User: The target is glycerophosphoryl diester phosphodiesterase from Brevibacillus, possibly one domain of it.
Target sequence: MHTLIYAHRGASGMYPENTFPAFHAAYLQGSNGMEIDVQVTADEQLIVMHDTNVEHTTDGVGEVRHLTYEQIYRLNAAAKSRKYYPPTKVPELSDVLLFVKTTGLRLIIELKNFIVPQPQLEEHVIRLIHDLRLHKQVVISSFNYHSLLHVKELDPQIRTGMLYFGQLHKPWEIAKQFRADELHAPEEQVNKALLQAARQHHLSLLAWTVNTPERMQELFSLQIDGIITNYPNVARKYLNKK
Starting binder: MSEEIKEQLENGELTEEGLKEILEVFKDDEDAKAYLEEKLSKVESLKSSGGSEEQLEIILERASVMIMFLAEIKEQQQ

This is the structural model for those sequences.
Amino acid sequence: MHTLIYAHRGASGMYPENTFPAFHAAYLQGSNGMEIDVQVTADEQLIVMHDTNVEHTTDGVGEVRHLTYEQIYRLNAAAKSRKYYPPTKVPELSDVLLFVKTTGLRLIIELKNFIVPQPQLEEHVIRLIHDLRLHKQVVISSFNYHSLLHVKELDPQIRTGMLYFGQLHKPWEIAKQFRADELHAPEEQVNKALLQAARQHHLSLLAWTVNTPERMQELFSLQIDGIITNYPNVARKYLNKK
Amino acid sequence: MSEEIKEQLENGELTEEGLKEILEVFKDDEDAKAYLEEKLSKVESLKSSGGSEEQLEIILERASVMIMFLAEIKEQQQ
């Protein structure tokens, strides 16, 4: 049984996060899957971006929820990269779904609905998953646990991942309450006891964001179910050494 | 796939008719077919609702990029 390697926003340690260059690199680097961030535009289109405003990663200004799909299309999603990359587009979710369907990569979709309202985001995402028959390759994650429950109410076949940060008392009990299938735990909190508790409650345990070789090796030694990393090439190298 | 279509894809100049030809090429790939049919449906809906040429161009440009990616991925899988 092998720890799964998920590329965090793609191979984002070396490529612009949440862009096709990062996704393609993650595929070539031997990732088992990717993790991406999804939110909705003013005209209800699904785009891939971590922050609710466009300024951190693009050459634009404003909040995604106040921009149209056409306005988002004009942005350079590589504009804030420390290394030069050719201009690239903010991806739309349907294109990423086709990419993972074609490559066989697993996909974690984080819904960016914890702080900012995202109208009908769950319904929009689930419709696209259904259209491409991706139920077995996709996990929907969020810090908004009512959203995860809503996903299950819309389609119980879709697996969900419960994100949390910091110390959380008995996260397996919270996951049961919200019907989550996975704990997506901050990597600092992951140890043998948490892994054993997760497995006793039939939960997969993923750690995020695992970026140092030392921590990767520790987690691989525990046989954690998965890691989410900016550096899938490094993770693959150290996993193959075992 | 015709040489004309390959040039359209490489130049980012894919037309609606080119997209229909590509759909025939991918007819036995259920996932690519579903994607391409969705893009054609968007194009047809946009035309019937009086949408702009720029909106149409965006849909076709994204589709051409994805088709080139798909072709590369499938070649690597052989």
Everything here is computed: the structures are modelled, and each verdict comes from a prediction model's interface score, not from a lab assay.
The first step pairs two mutations, Y35->L on helix 3 and I58->R on helix 4. In the starting binder, Y35 hydrogen-bonds to the target's D95 and packs against D95 and L98, while I58 sits against the target's Y69, E70 and Y73. What happens?

Expert: Predicted affinity falls sharply, and the starting binder remains the working design. The model no longer places either new side chain with confidence, so there are no new contacts to read. A likely reason is lost chemistry on both sides: leucine cannot hydrogen-bond to D95, and arginine puts a charge where a greasy side chain sat. The step doesn't separate the two.

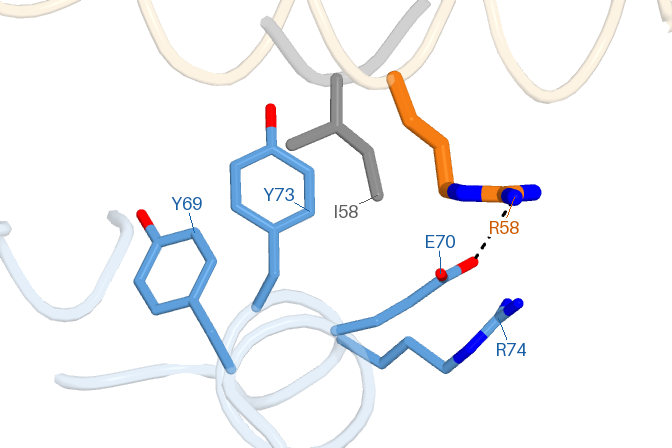
Close-up of I58->R, old side chain gray and new one orange, with the target's Y69, E70, Y73 and R74 in blue. In every panel, a dashed line is a polar contact in that particular model; the description keeps to bonds found in a majority of the models.

User: Next is F69->I, on helix 4. F69 packs against the target's F20 and H24. Does a branched aliphatic side chain do as well as the ring?

Expert: About as well: predicted affinity is essentially unchanged, and F69 stays in the working design. I69 keeps F20, swaps H24 for the target's F99, and the binder's I73 loses its packing on Y27. Both side chains are hydrophobic, which probably explains the near tie.

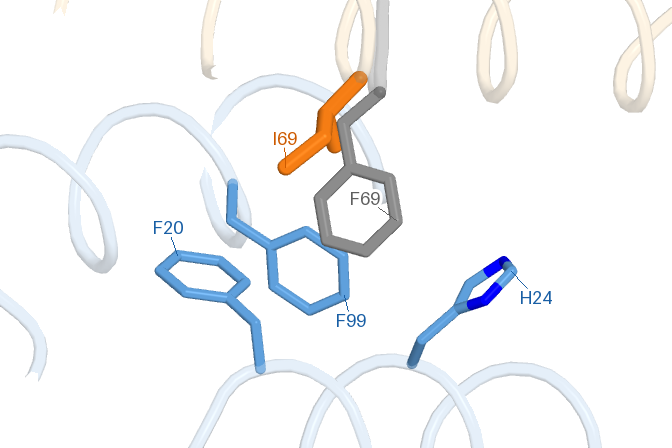
Close-up of F69->I with the target's F20, H24 and F99.

User: Same position, but F69->Y. The ring stays and gains a hydroxyl, still facing F20 and H24. What does that do?

Expert: Predicted affinity rises sharply, so Y69 joins the working design. Y69 packs on the same two target residues as F69 did, and the binder's D31 now also packs on the target's L132. No new hydrogen bond appears at Y69, so the contacts don't fully explain the size of the gain. Perhaps a ring with a polar edge simply suits a site that pairs a phenylalanine with a histidine.

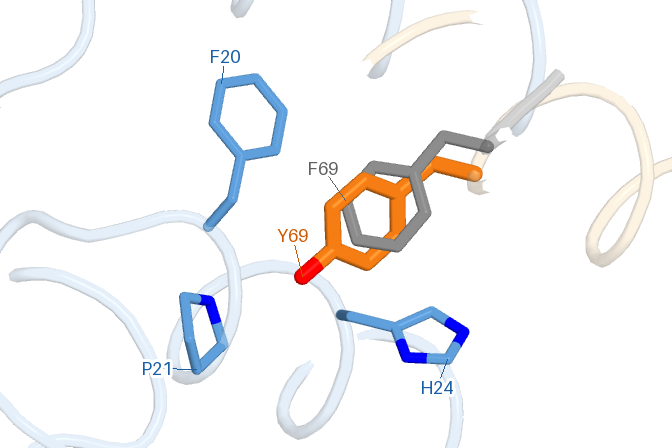
Close-up of F69->Y with the target's F20, P21 and H24.

User: Now K74->N and Q77->M together, near the end of helix 4. K74 has no steady target contact in the working design, and Q77's side chain hydrogen-bonds to the backbone of the target's T102.

Expert: The pair lowers predicted affinity, and neither mutation is kept. N74 still finds no steady partner. M77 packs on the target's T103 but gives up the hydrogen bond to T102, and elsewhere D31 loses L132 and I73 loses Y27. Methionine's inability to replace that hydrogen bond may contribute, though the two mutations aren't tested apart.

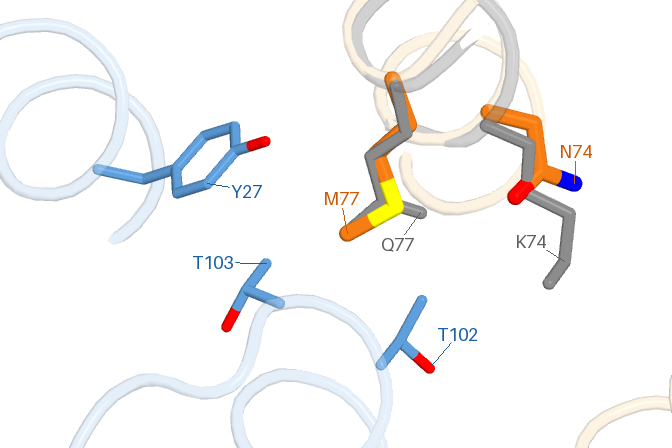
Close-up of K74->N and Q77->M with the target's Y27, T102 and T103.

User: I73->F, also on helix 4. I73 packs against the target's Y27, F99, T102 and T103. Is there room for a ring?

Expert: Predicted affinity falls, so I73 stays. The contacts don't show why: F73 touches the same four residues, M66 gains F99, and E72 gains a hydrogen bond to the target's H24. The larger, flatter side chain may fit less comfortably, but that is a guess.

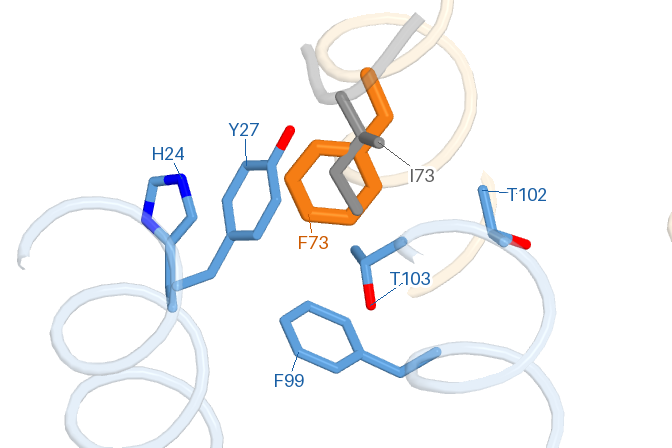
Close-up of I73->F with the target's H24, Y27, F99, T102 and T103.

User: Then E54->Y with E72->V, both on helix 4. E54 lies close to the target's E70, like charge near like charge, and E72 packs on H24. Does removing two acids help?

Expert: No, predicted affinity drops, and both glutamates remain. Y54 does pack on the target's E70 and R74, but V72 hardly reaches H24, and E61 loses its packing on Y73. Valine's shorter side chain could account for the weakened H24 contact; how much each mutation costs is unknown.

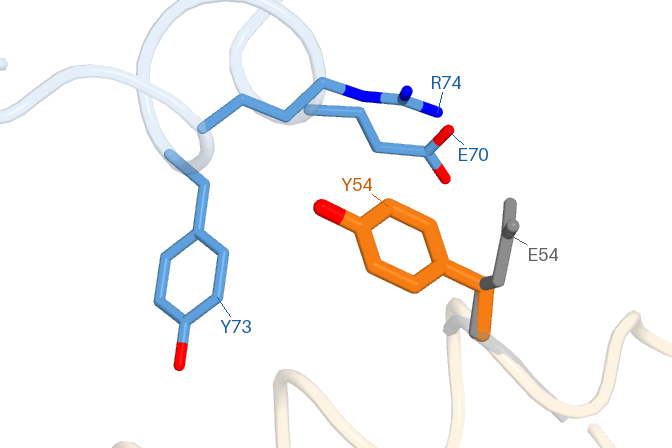
Close-up of E54->Y with the target's E70, Y73 and R74.

User: Back to position 73 with I73->M, trading a branched side chain for a long, flexible one. The starting contacts are again Y27, F99, T102 and T103.

Expert: That brings a large fall in predicted affinity, and the working design keeps I73. M73 holds only T102. K39 picks up the target's S94 and D95, yet D31 loses L132, E61 loses Y73, and Y69 loses F20. Methionine's flexibility may make it a poor substitute for compact isoleucine here.

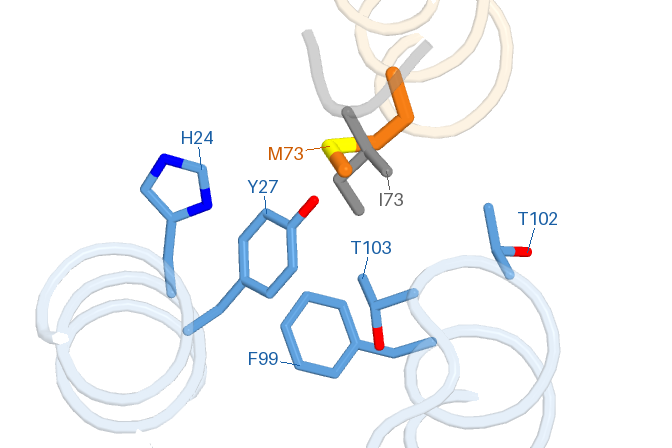
Close-up of I73->M with the target's H24, Y27, F99, T102 and T103.

User: What about methionine at 69, Y69->M? Y69 currently packs on F20 and H24.

Expert: Here too predicted affinity falls steeply, and Y69 is retained. M69 packs on F20 and F99 but leaves H24. R62 gains a salt bridge with the target's D95, while D31 and E61 lose their packing on L132 and Y73. Methionine lacks both the ring and the hydroxyl of tyrosine, a plausible source of the loss.

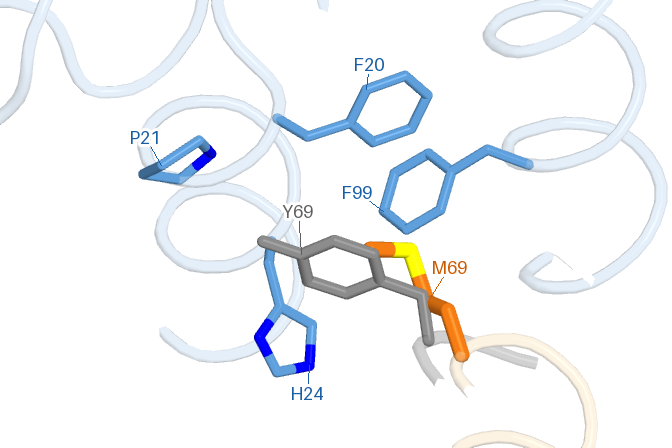
Close-up of Y69->M with the target's F20, P21, H24 and F99.

User: M66->N, in the middle of helix 4. M66 packs against the target's F20, D95 and L98.

Expert: Predicted affinity drops by a wide margin, so M66 stays. The model offers no trustworthy placement for N66, leaving no contacts to compare. The likely problem is a short, polar side chain where a long, greasy one met F20 and L98.

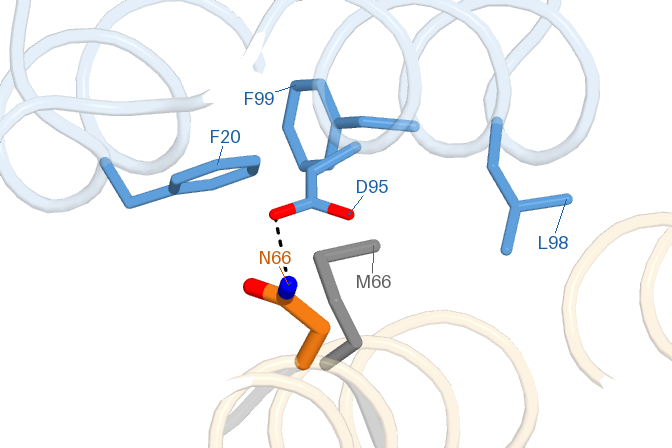
Close-up of M66->N with the target's F20, D95, L98 and F99.

User: Position 73 again, I73->V. This keeps the branching and removes one carbon, so do Y27, F99, T102 and T103 all stay in reach?

Expert: All but F99, and predicted affinity holds level; the working design doesn't change. R62 gains a salt bridge with D95 but loses hydrogen bonds to the target's Y69 and to the backbone of V90, while E72 gains one to H24. Valine is close to isoleucine in shape and greasiness, which fits the small effect.

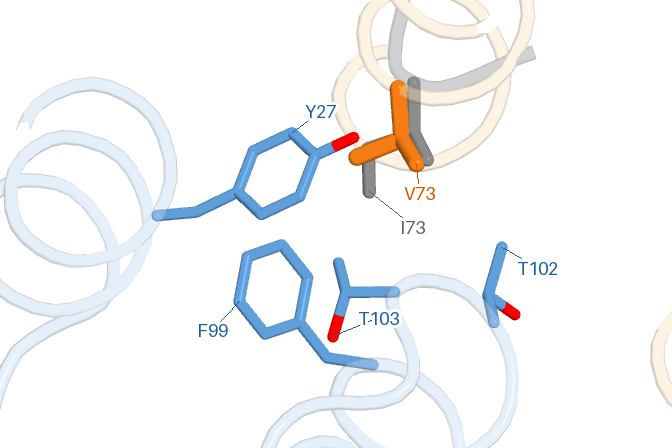
Close-up of I73->V with the target's Y27, F99, T102 and T103.

User: Next come S48->A and E61->D. S48, on helix 3, has no steady target contact; E61, on helix 4, hydrogen-bonds to the target's Y73 and packs on it.

Expert: Together they raise predicted affinity, and both enter the working design. A48 still touches nothing steadily, and D61 keeps both contacts with Y73. Nearby, R62 gains a hydrogen bond to S94 and a salt bridge with D95 while losing the backbone of V90, and M66 gains F99. The shorter acid may leave R62 freer to reach D95, but the step can't say which mutation matters.

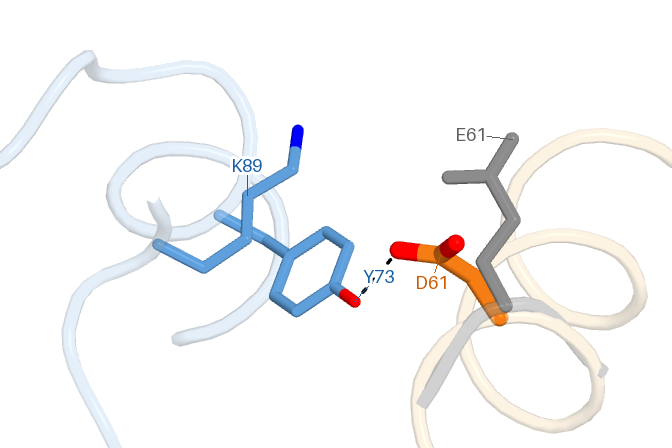
Close-up of E61->D with the target's Y73 and K89.

User: M66->Q now. It is nearly as long as methionine but polar, and M66 touches F20, D95, L98 and F99.

Expert: Predicted affinity falls, and M66 is kept. Q66 retains F20 and D95 but loses L98 and F99, and Y35 stops packing on D95. As with asparagine, a polar side chain seems ill suited to this greasy patch.

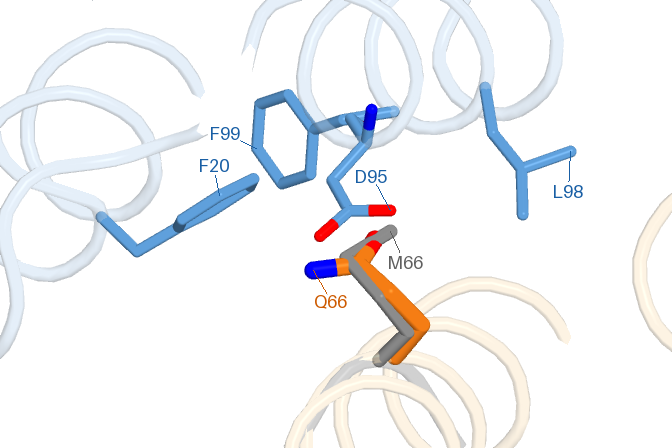
Close-up of M66->Q with the target's F20, D95, L98 and F99.

User: D31->W and R62->N together. D31 has a salt bridge with the target's K101 and packs on K101 and L132. R62 packs on Y69, Y73 and E92, forms salt bridges with E92 and D95, and hydrogen-bonds to S94.

Expert: Predicted affinity falls a long way, and neither mutation is adopted. W31 packs on K101, L132 and R133 without the salt bridge. N62 still hydrogen-bonds to E92 and D95, and its backbone to Y73, but it no longer packs on Y69 or E92. Both mutations remove a charge that faced an opposite one, a probable cost that can't be divided between them.

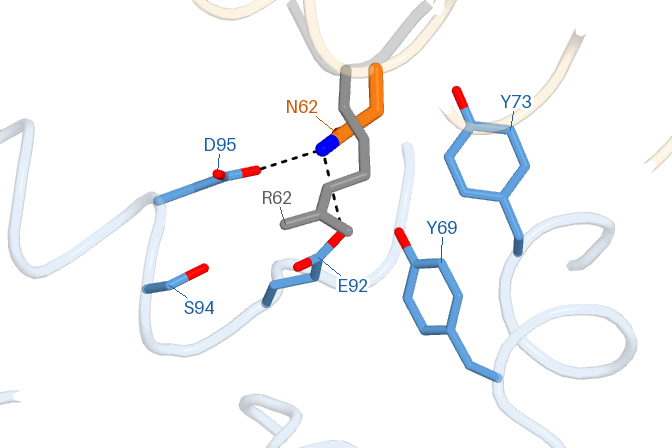
Close-up of R62->N with the target's Y69, Y73, E92, S94 and D95.

User: R62->I, this time with Q55->Y. Q55, on helix 4, hardly touches the target's E70, and R62 has the contacts just described.

Expert: Again there is a large drop in predicted affinity, and the working design stands. Neither new side chain gets a reliable placement. Isoleucine can't form salt bridges with E92 and D95, which probably hurts, though Q55->Y may contribute.

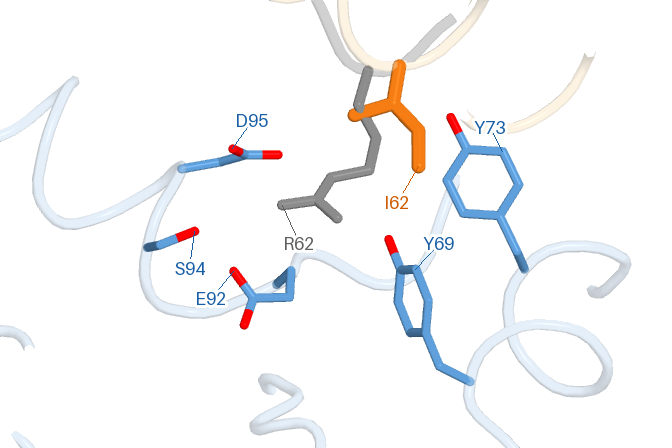
Close-up of R62->I, laid onto the earlier design's pose, with the target's Y69, Y73, E92, S94 and D95.

User: I73->F returns, now beside L56->I. L56, on helix 4, has no steady target contact, and I73 still packs on Y27, F99, T102 and T103.

Expert: This time predicted affinity is about the same, and the working design is left alone. F73 keeps all four contacts and Y69 gains F99, but Q77 loses its hydrogen bond to the backbone of T102. Phenylalanine alone scored lower in an earlier working design; whether the changed background or L56->I softens the effect is unclear.

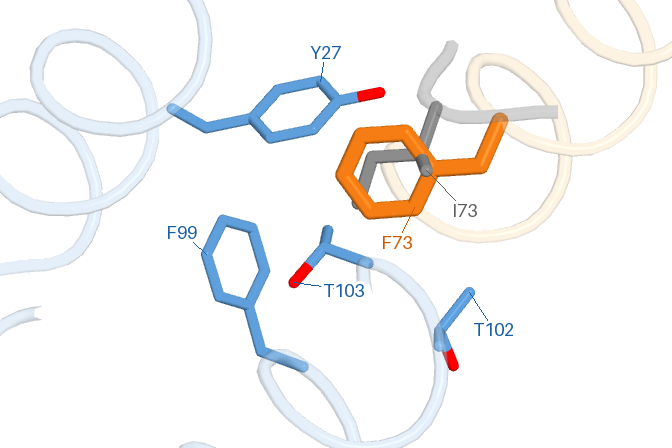
Close-up of I73->F with the target's Y27, F99, T102 and T103.

User: And I73->A, which cuts the side chain at that position back to a stub?

Expert: Predicted affinity falls, so I73 stays. A73 only grazes Y27, T102 and T103. Y69, K74 and Q76 gain packing on F99, T102 and Y27, while R62 loses its hydrogen bond to S94. Alanine is probably too small to fill the space.

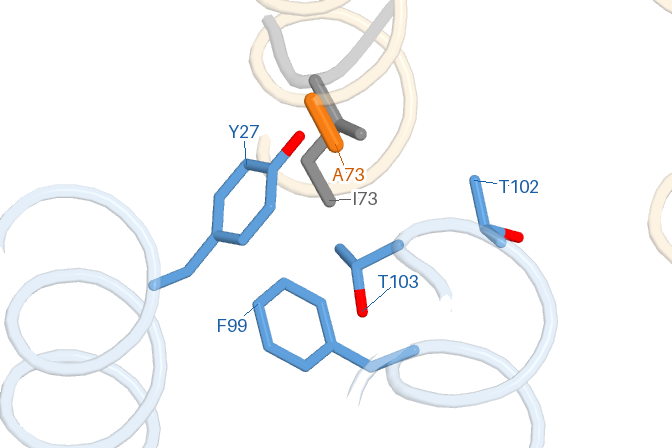
Close-up of I73->A with the target's Y27, F99, T102 and T103.

User: Which design comes out best, and what does this target want from a binder?

Expert: The best is the starting binder with F69->Y, S48->A and E61->D, and its predicted affinity is far above the start's.
Final sequence: MSEEIKEQLENGELTEEGLKEILEVFKDDEDAKAYLEEKLSKVESLKASGGSEEQLEIILDRASVMIMYLAEIKEQQQ

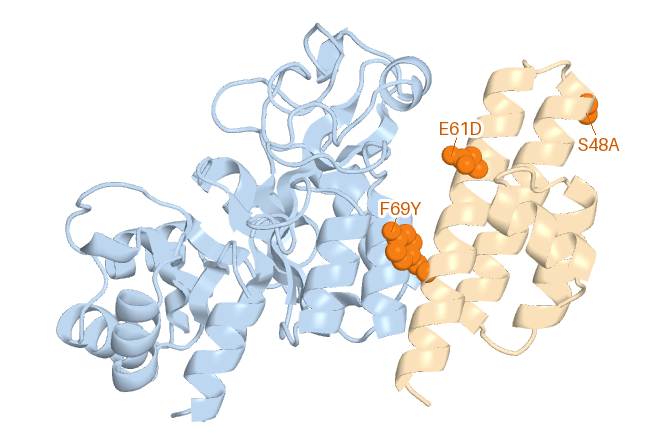
The whole final complex, target pale blue and binder pale orange, with the side chains that differ from the start as orange spheres.

Expert: The predictions favor a helix 4 that presents a greasy strip with charged and polar groups around it. Position 66 wants a long hydrophobic side chain against F20, L98 and F99; both polar replacements score lower. Position 69 favors tyrosine against F20 and H24, well ahead of phenylalanine, isoleucine or methionine. Position 73 wants a compact, branched side chain: isoleucine and valine score alike, alanine and methionine score worse, and phenylalanine is uncertain.

Around that strip, the evidence is less direct. R62 faces the acidic E92 and D95, and both steps that replace it score far worse, though each carries a second mutation. An acid at 61 meets Y73, and aspartate appears in the better design, but only alongside S48->A. D31 opposite K101, Y35 beside D95, I58 against Y73 and Q77 at the backbone of T102 also look worth keeping, though they too were changed only in pairs.

What to avoid, then, is polarity at 66, methionine at 69 or 73, a stub at 73, and, more tentatively, the loss of positive charge at 62.